The target is a Wzt C-terminal domain-containing protein from Nitrospirota, possibly just one domain of it: MSDVVKPSVQAFLVCDQVIEDSVTKKKCLIGLFTHLQAVSFPFQHSQMGLYFCLTDAEGTYHFDIDLIYLNNEQLVCRATLPNIAIGDRLQISDFGINIPSLVFPAPGRYEFRLRMEGHLIAQKDFSVMQMPTHQTA

The starting binder is an antibody Fv: VH: EVQLLESGGGLVQPGGSLRLSCAASGFTFSDNEMSWVRQAPGKGLEWVSAINKSGNKTYYADSVKGRFTISRDNSKNTLYLQMNSLRAEDTAVYYCARLDLGKTSGFDLWGRGTLVTVSS VL: QSVLTQPPSVSAAPGQKVTISCSGSSSNIGATLVSWYQQLPGTAPKLLIYDNNKRPSGIPDRFSGSKSGTSATLGITGLQTGDEADYYCGTVDFSIDANVFGGGTKLTVL

This is the structural model for those sequences.
């Protein structure tokens, strides 16, 4: 395992949805954000998109995407990607992933971490904020 | 060999203090979050405290807040728990436990435990 | 009183199947990942299941985990006398910002 070629991450982006044009095969990132707002927690978000772009990759790679709640540094969710084979280091490869039914347990800061063979290679944080409560106090 | 070894337990009077140590070996200690988990005689597991990789964020169960202080010395591969103002209900076996969030969501390595008895 | 509720005991004969339940809330099991621990008599706990349903290396596949809603279940098939132990569920509770364990379940193999 120690001899896996380590790719360079050109982009790691969070959005509401990634879609692919069926003709051109280009990816569209819908709803880029720096924060989400929720009335109550746990907050179930129906879908979230992730996009990442690699260069200098050659070999078969195992990727995991971890969601970390930064306030307590605990793992909330892990998504494991199918193995990805890239045969040419000069190839620029991009990947779009939609994660359904993602749950945010509390307001605060969250971070997606992209791991390759267990090693952290990219990260992207965002905030999930509690909307102001009604005057019920 | 990958292991955690607790020490510093013993008999102490109520109101007294003890300092527990946990020596880590066989893995990169500074890559891991650490916790203390205790078990009173004949009872279940109770999480006590946690500390992040660098040691700059600490977390405590309500039952020990203000009395216990978790710390770590990454240069010595050692985790500490300073226990002050001890009470009879603190009597337990204290376990050192490792969390490697890059691999698991649970405590994947536990020490043998050290017994703390708070005798009235 | 544990934040997570487990039956105090379960029993079954060798070769049989048993399940151990763990009931929580939307602030813990409903919000994040569940782990299970086996504690053999006189020993430290051992991680048995993580990420709801994954086994660490060395744990046989007759141990399984699942999660639905605010509840988790540990399944053990092909029971052996060596499986007599206490079993604990564990997770993070985000309303109190703490790790929490169930009260434990004593498994007896008849």
């Amino acid at each position: 395992m120690s001899d896996v070629v380590k790719p360079s991450v050109q982009a790691f982006l969070v959005c509401d949805q990634v879609i692919e044009d069926s003709v051109t095969k280009k990816k569209c990132l819908i709803g880029l954000f720096t924060h989400l707002q929720a009335v109550s927690f746990p907050f179930q978000h129906s879908q979230m998109g992730l996009y990442f772009c690699l260069t200098d990759a050659e070999g078969t790679y195992h990727f995991d995407i971890d969601l970390i709640y930064l306030n307590n540094e605990q793992l909330v969710c892990r998504a494991t990607l199918p193995n990805i084979a890239i045969g040419d280091r000069l190839q620029i490869s991009d990947f779009g992933i939609n994660i359904p039914s993602l749950v945010f347990p509390a307001p605060g800061r969250y971070e997606f971490r992209l791991r390759m063979e267990g090693h952290l290679i990219a990260q992207k944080d965002f905030s999930v904020m509690q909307m102001p409560t009604h005057q019920t106090a | 060999e990958v292991q955690l070894l607790e020490s510093g337990g013993g008999l102490v009077q109520p109101g007294g203090s003890l300092r527990l140590s946990c020596a880590a070996s066989g893995f990169t200690f500074s890559d891991n979050e650490m916790s203390w988990v205790r078990q009173a005689p004949g009872k279940g597991l109770e999480w006590v405290s946690a500390i992040n990789k660098s040691g700059n964020k600490t977390y405590y169960a309500d039952s020990v807040k203000g009395r216990f202080t978790i710390s770590r010395d990454n240069s010595k591969n050692t985790l500490y728990l300073q226990m002050n103002s001890l009470r009879a209900e603190d009597t337990a076996v204290y376990y050192c436990a490792r969390l490697d969030l890059g691999k698991t969501s649970g405590f994947d390595l536990w020490g043998r435990g050290t017994l703390v008895t708070v005798s009235s | 009183q544990s934040v997570l509720t487990q039956p105090p005991s379960v029993s079954a004969a060798p070769g049989q199947k048993v399940t151990i339940s763990c009931s929580g809330s939307s602030s813990n099991i409903g919000a994040t990942l569940v782990s299970w621990y086996q504690q053999l008599p006189g020993t430290a706990p051992k991680l048995l299941i993580y990420d709801n349903n994954k086994r660490p290396s060395g744990i046989p596949d007759r141990f399984s985990g699942s999660k639905s809603g605010t509840s988790a279940t540990l399944g053990i098939t092909g029971l052996q006398t060596g499986d007599e132990a206490d079993y604990y569920c564990g997770t993070v509770d985000f309303s109190i910002d703490a790790n929490v364990f169930g009260g434990g379940t004593k498994l007896t193999v008849l």

The site is a patch of target strands and loops, where polar N72, E73 and Q74 lead into nonpolar L75, V76 and C77, then positively charged R78. The structures and binding changes described here are computed predictions, not observations.

Residues are numbered sequentially along each chain. Each round alters the reference, the best design so far. At first this is the starting Fv, which cannot be placed confidently on the target.

## Round 1: heavy-chain D100P

Proline replaces a CDR-H3 aspartate whose contacts are unknown. The change is predicted to be harmful and is dropped. The Fv still lacks a reliable placement, so contacts offer no explanation.

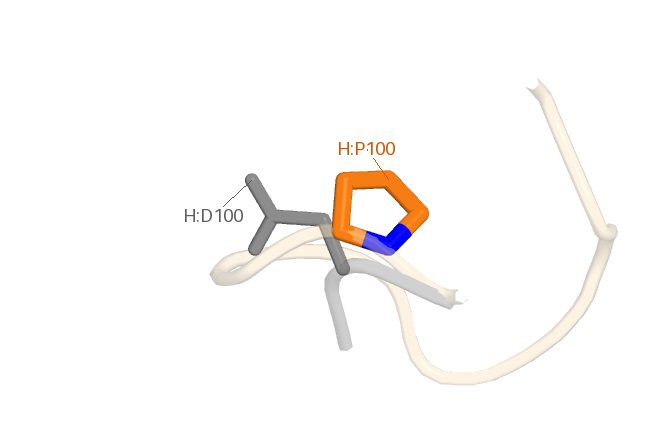
Heavy-chain D100P, with the old binder overlaid on the new pose, shows the old side chain gray and the new orange, with no target residue (blue in close-ups) near enough to draw. Here and below, any dashes link polar atoms that lie close in one sampled model; only those that persist from model to model count as bonds in the text.

## Round 2: light-chain F94D

A CDR-L3 phenylalanine, also without known partners, becomes a small, acidic aspartate. This variant is predicted to bind more weakly, and F94 stays. With neither design docked convincingly, the cause is unclear.

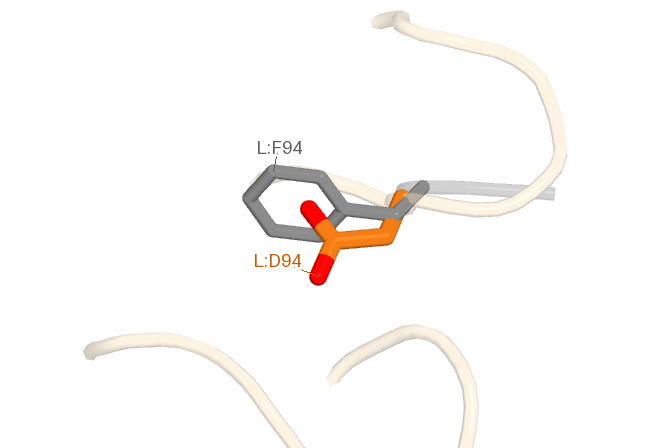
Light-chain F94D is shown with the old binder overlaid on the new pose and no target residue nearby.

## Round 3: heavy-chain E33R and D100P

A charge reversal in CDR-H1 accompanies the proline from round 1. Neither old residue has assignable contacts. The modelled interface improves, and both changes enter the reference.

The Fv now has a defined position, with heavy-chain R33 hydrogen-bonding to the backbone of target E73 and the proline making no lasting contact. Since proline alone is unfavorable, arginine appears to make the difference, perhaps by replacing an acid near an acidic target residue. Whether the proline helps alongside it is untested.

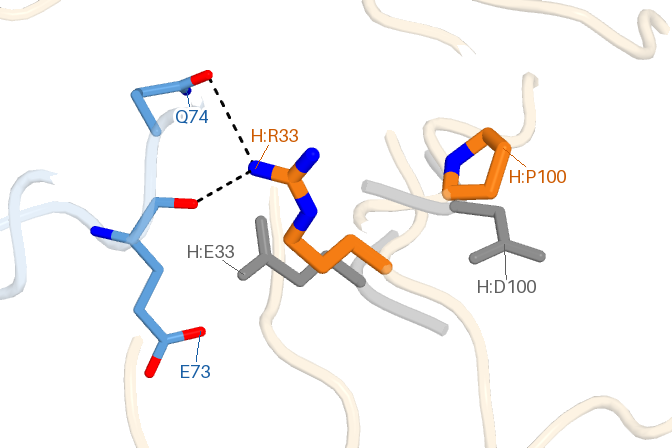
Heavy-chain E33R and D100P appear with target E73 and Q74.

## Round 4: light-chain L33F

This CDR-L1 leucine rests against target L75 and V76. Enlarging it to phenylalanine is predicted to be damaging, so leucine remains. The docking becomes uncertain, suggesting that a rigid ring fits this nonpolar patch less well.

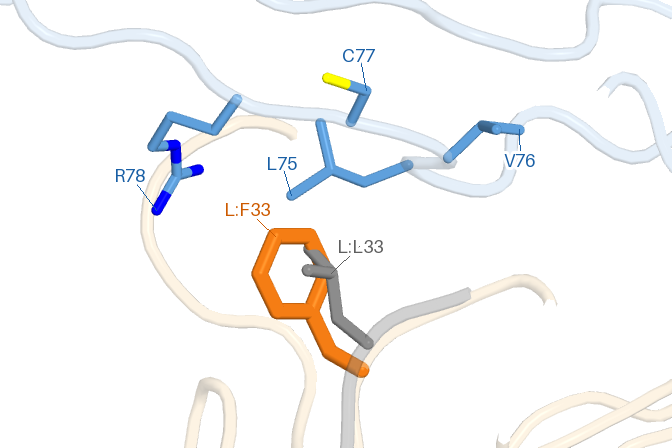
Light-chain L33F is drawn with target L75, V76, C77 and R78.

## Round 5: light-chain G30T

Threonine replaces a CDR-L1 glycine that grazes target V103. The modelled interface deteriorates, and the reference stands. No dependable pose emerges; a branched side chain may crowd the loop or restrict its backbone.

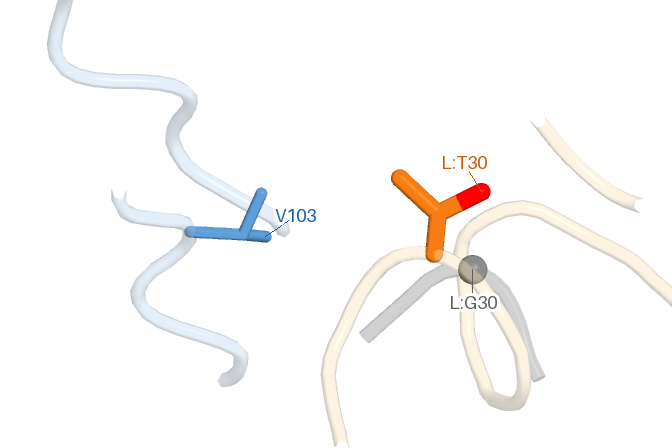
Light-chain G30T appears with target V103.

## Round 6: light-chain N99E

In CDR-L3, an asparagine that just reaches target Q74 becomes glutamate. The change is predicted to be highly advantageous and is carried forward.

The glutamate hydrogen-bonds to target Q74, probably helped by its extra length. Heavy-chain R33 shifts its bond from the backbone of target E73 to that of N72, and settles against Q74. Meanwhile, heavy-chain K103 loses a backbone bond to target R78, and light-chain L33 leaves target V76. The gains around Q74 seem to outweigh these losses.

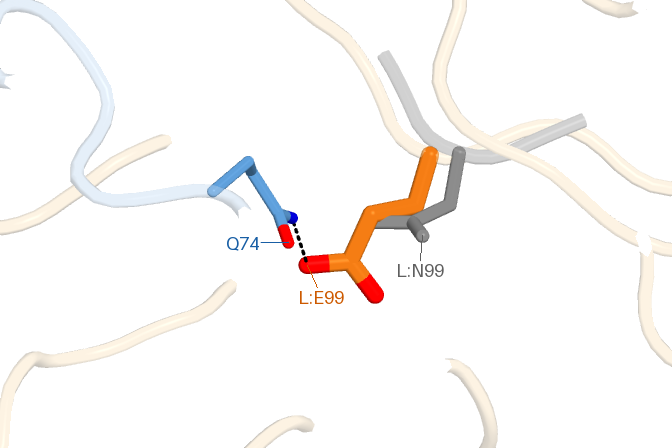
Light-chain N99E is shown with target Q74.

## Round 7: heavy-chain L101F

A CDR-H3 leucine with no persistent target contact becomes phenylalanine. Binding is predicted to be weaker, so the change is discarded.

The ring lies against target R113 and R115, and the heavy-chain K103 and light-chain L33 contacts lost in round 6 return. However, heavy-chain R33 no longer leans on target Q74, which may matter more than the added contacts.

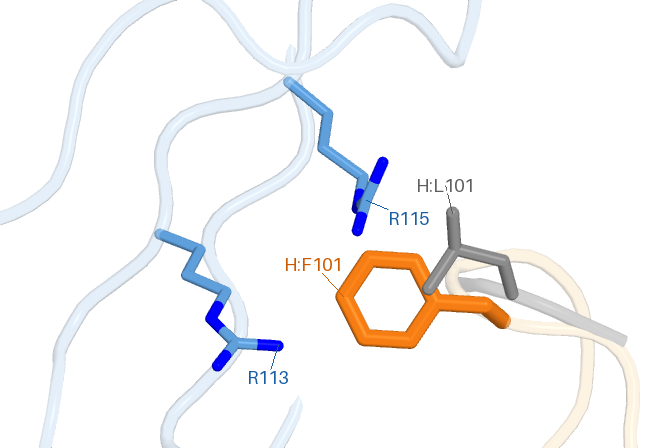
Heavy-chain L101F appears with target R113 and R115.

## Round 8: heavy-chain R33Y

Tyrosine replaces the arginine that bonds to the target's N72 backbone and lies against Q74. This is predicted to be very harmful, and arginine stays. The Fv loses its defined position, plausibly because a stiff, neutral ring cannot reproduce arginine's reach and charge.

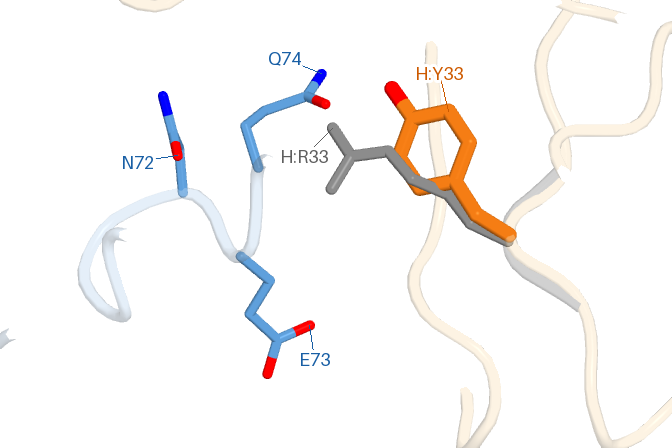
Heavy-chain R33Y is overlaid on the earlier pose, with target N72, E73 and Q74.

## Round 9: light-chain D97N

This CDR-L3 aspartate hydrogen-bonds to target N72. Its neutral counterpart, asparagine, is predicted to be tolerated but brings no clear gain, so the reference is unchanged. Only a glancing contact with target N72 remains, suggesting that the bond contributes little.

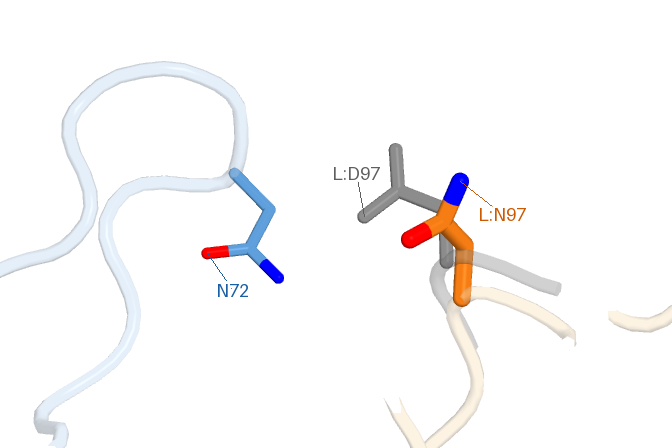
Light-chain D97N is drawn with target N72.

## Round 10: heavy-chain T104Y

A CDR-H3 threonine that brushes target R78 becomes tyrosine. The modelled interface deteriorates sharply, and threonine is retained. The variant cannot be placed reliably, perhaps because the loop has no room for the ring.

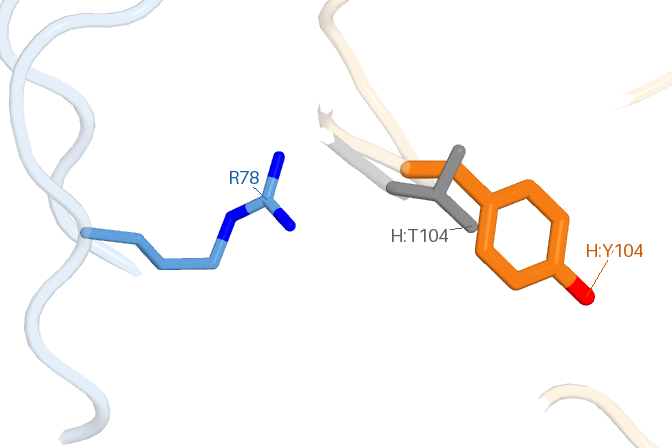
Heavy-chain T104Y appears with target R78.

## Round 11: heavy-chain G102M and light-chain V92I

The CDR-H3 glycine lightly touches target D66, R78 and R115, while the CDR-L3 valine sits against target Q74. With both enlarged, the Fv is predicted to bind much more weakly, and neither change is kept. Its placement becomes uncertain. Crowding is plausible at either position, but their effects cannot be separated.

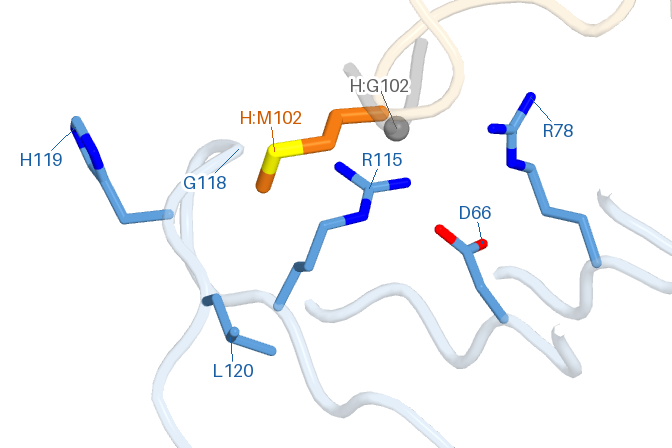
Heavy-chain G102M is shown with target residues including D66, R78 and R115.

## Round 12: heavy-chain T104N and light-chain L33F

The threonine skims target R78, and the leucine now rests on target L75 and C77. Replacing both is predicted to be severely damaging, so the reference holds. No trustworthy pose remains. Round 4 makes the phenylalanine a suspect, although the asparagine's share is unknown.

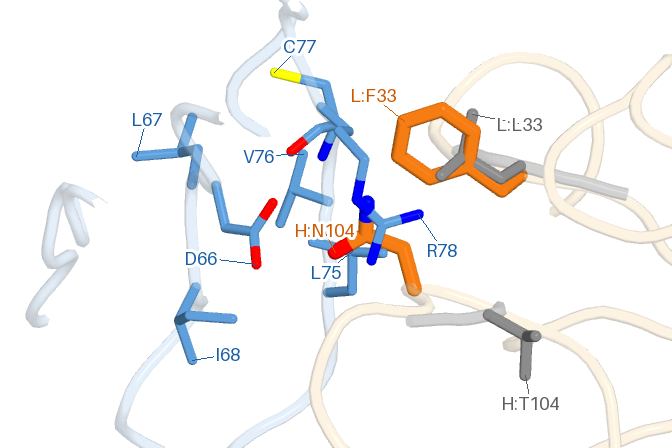
Heavy-chain T104N and light-chain L33F are overlaid on the earlier pose, with target residues including L75, C77 and R78.

## Round 13: heavy-chain Y59G and L101I

Glycine replaces a CDR-H2 tyrosine lying against target N72, and isoleucine replaces the CDR-H3 leucine that lacks a steady partner. The pair is predicted to be very harmful and is dropped.

Heavy-chain position 59 loses its contact, and heavy-chain R33 comes away from target Q74, although the isoleucine's backbone bonds to target R78. Removing the ring may loosen this side of the interface, but neither change is tested alone.

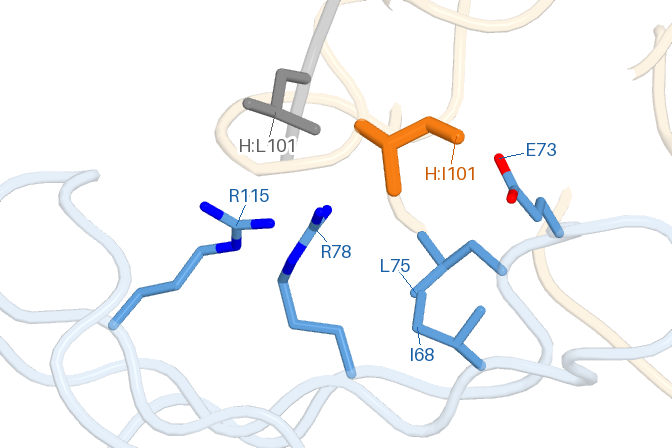
Heavy-chain L101I appears with target residues including L75, R78 and R115.

## Round 14: heavy-chain L99K

A CDR-H3 leucine at the edge of target Q74 becomes lysine. The variant is predicted to bind more tightly and becomes the reference. Lysine hydrogen-bonds to target Q74, which leucine's side chain cannot do. Glutamine's amide both donates and accepts hydrogen bonds, so this donor may complement the acceptor at light-chain E99.

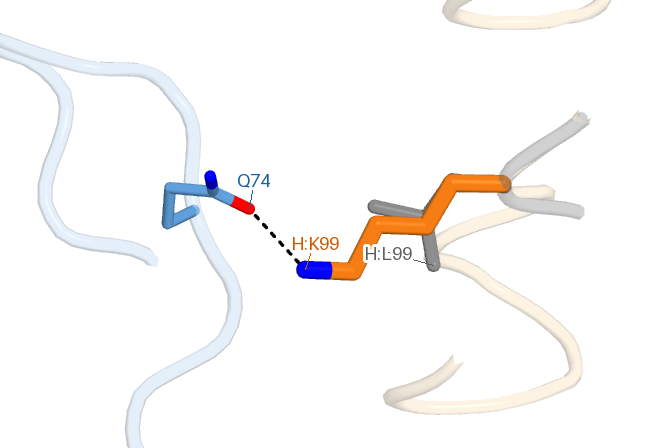
Heavy-chain L99K is drawn with target Q74.

## Round 15: heavy-chain R33V

Valine replaces the arginine that still engages the target's N72 backbone and Q74. Far weaker binding is predicted, and the change is rejected. The pose is again unresolved. Valine is short and cannot hydrogen-bond through its side chain; together with round 8, this suggests a need for a long, flexible donor.

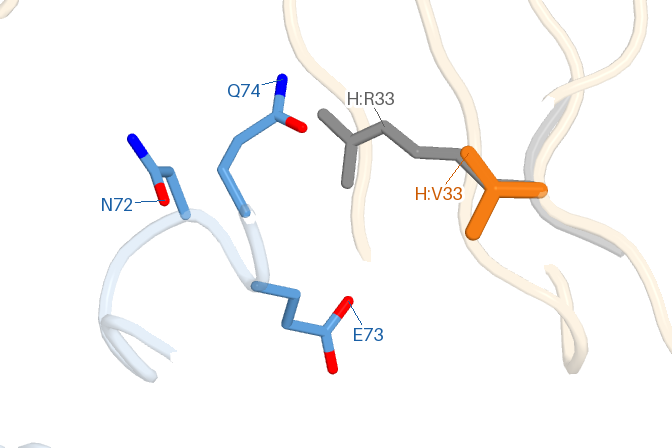
Heavy-chain R33V is overlaid on the earlier pose, with target N72, E73 and Q74.

## What the target wants

The best design is that of round 14, carrying heavy-chain E33R, L99K and D100P and light-chain N99E: VH: EVQLLESGGGLVQPGGSLRLSCAASGFTFSDNRMSWVRQAPGKGLEWVSAINKSGNKTYYADSVKGRFTISRDNSKNTLYLQMNSLRAEDTAVYYCARKPLGKTSGFDLWGRGTLVTVSS VL: QSVLTQPPSVSAAPGQKVTISCSGSSSNIGATLVSWYQQLPGTAPKLLIYDNNKRPSGIPDRFSGSKSGTSATLGITGLQTGDEADYYCGTVDFSIDAEVFGGGTKLTVL

It is predicted to bind far more tightly than the start, although confidence in its modelled interface is only moderate.

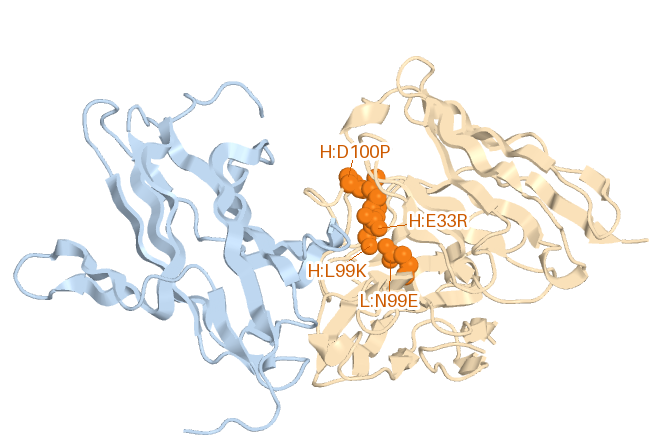
The whole final complex shows the target pale blue and the binder pale orange, with side chains that differ from the start as orange spheres.

The predictions favor long polar side chains around target Q74: an acceptor at light-chain E99, a donor at heavy-chain K99, and arginine at heavy-chain 33, which also reaches the target's N72 backbone. Nearby, light-chain V92 and heavy-chain Y59 rest against target Q74 and N72 respectively, and heavy-chain N52 bonds to target E73. The charge on light-chain D97 appears dispensable.

The target's nonpolar surface is covered by light-chain L33, against L75 and C77, and light-chain F94, against Y69, V76 and P105. The predictions favor keeping that leucine and that aromatic ring. Light-chain T32 bonds to the target's backbone here, while target R78 meets light-chain D51 in a salt bridge and bonds to the backbones of heavy-chain L101 and G102. The importance of these polar contacts is not tested separately.

The predictions disfavor replacing heavy-chain R33, adding aromatic bulk at light-chain 33 or heavy-chain 101 and 104, and putting threonine at light-chain 30. Extra contacts elsewhere seem a poor trade when they loosen the hold on target Q74.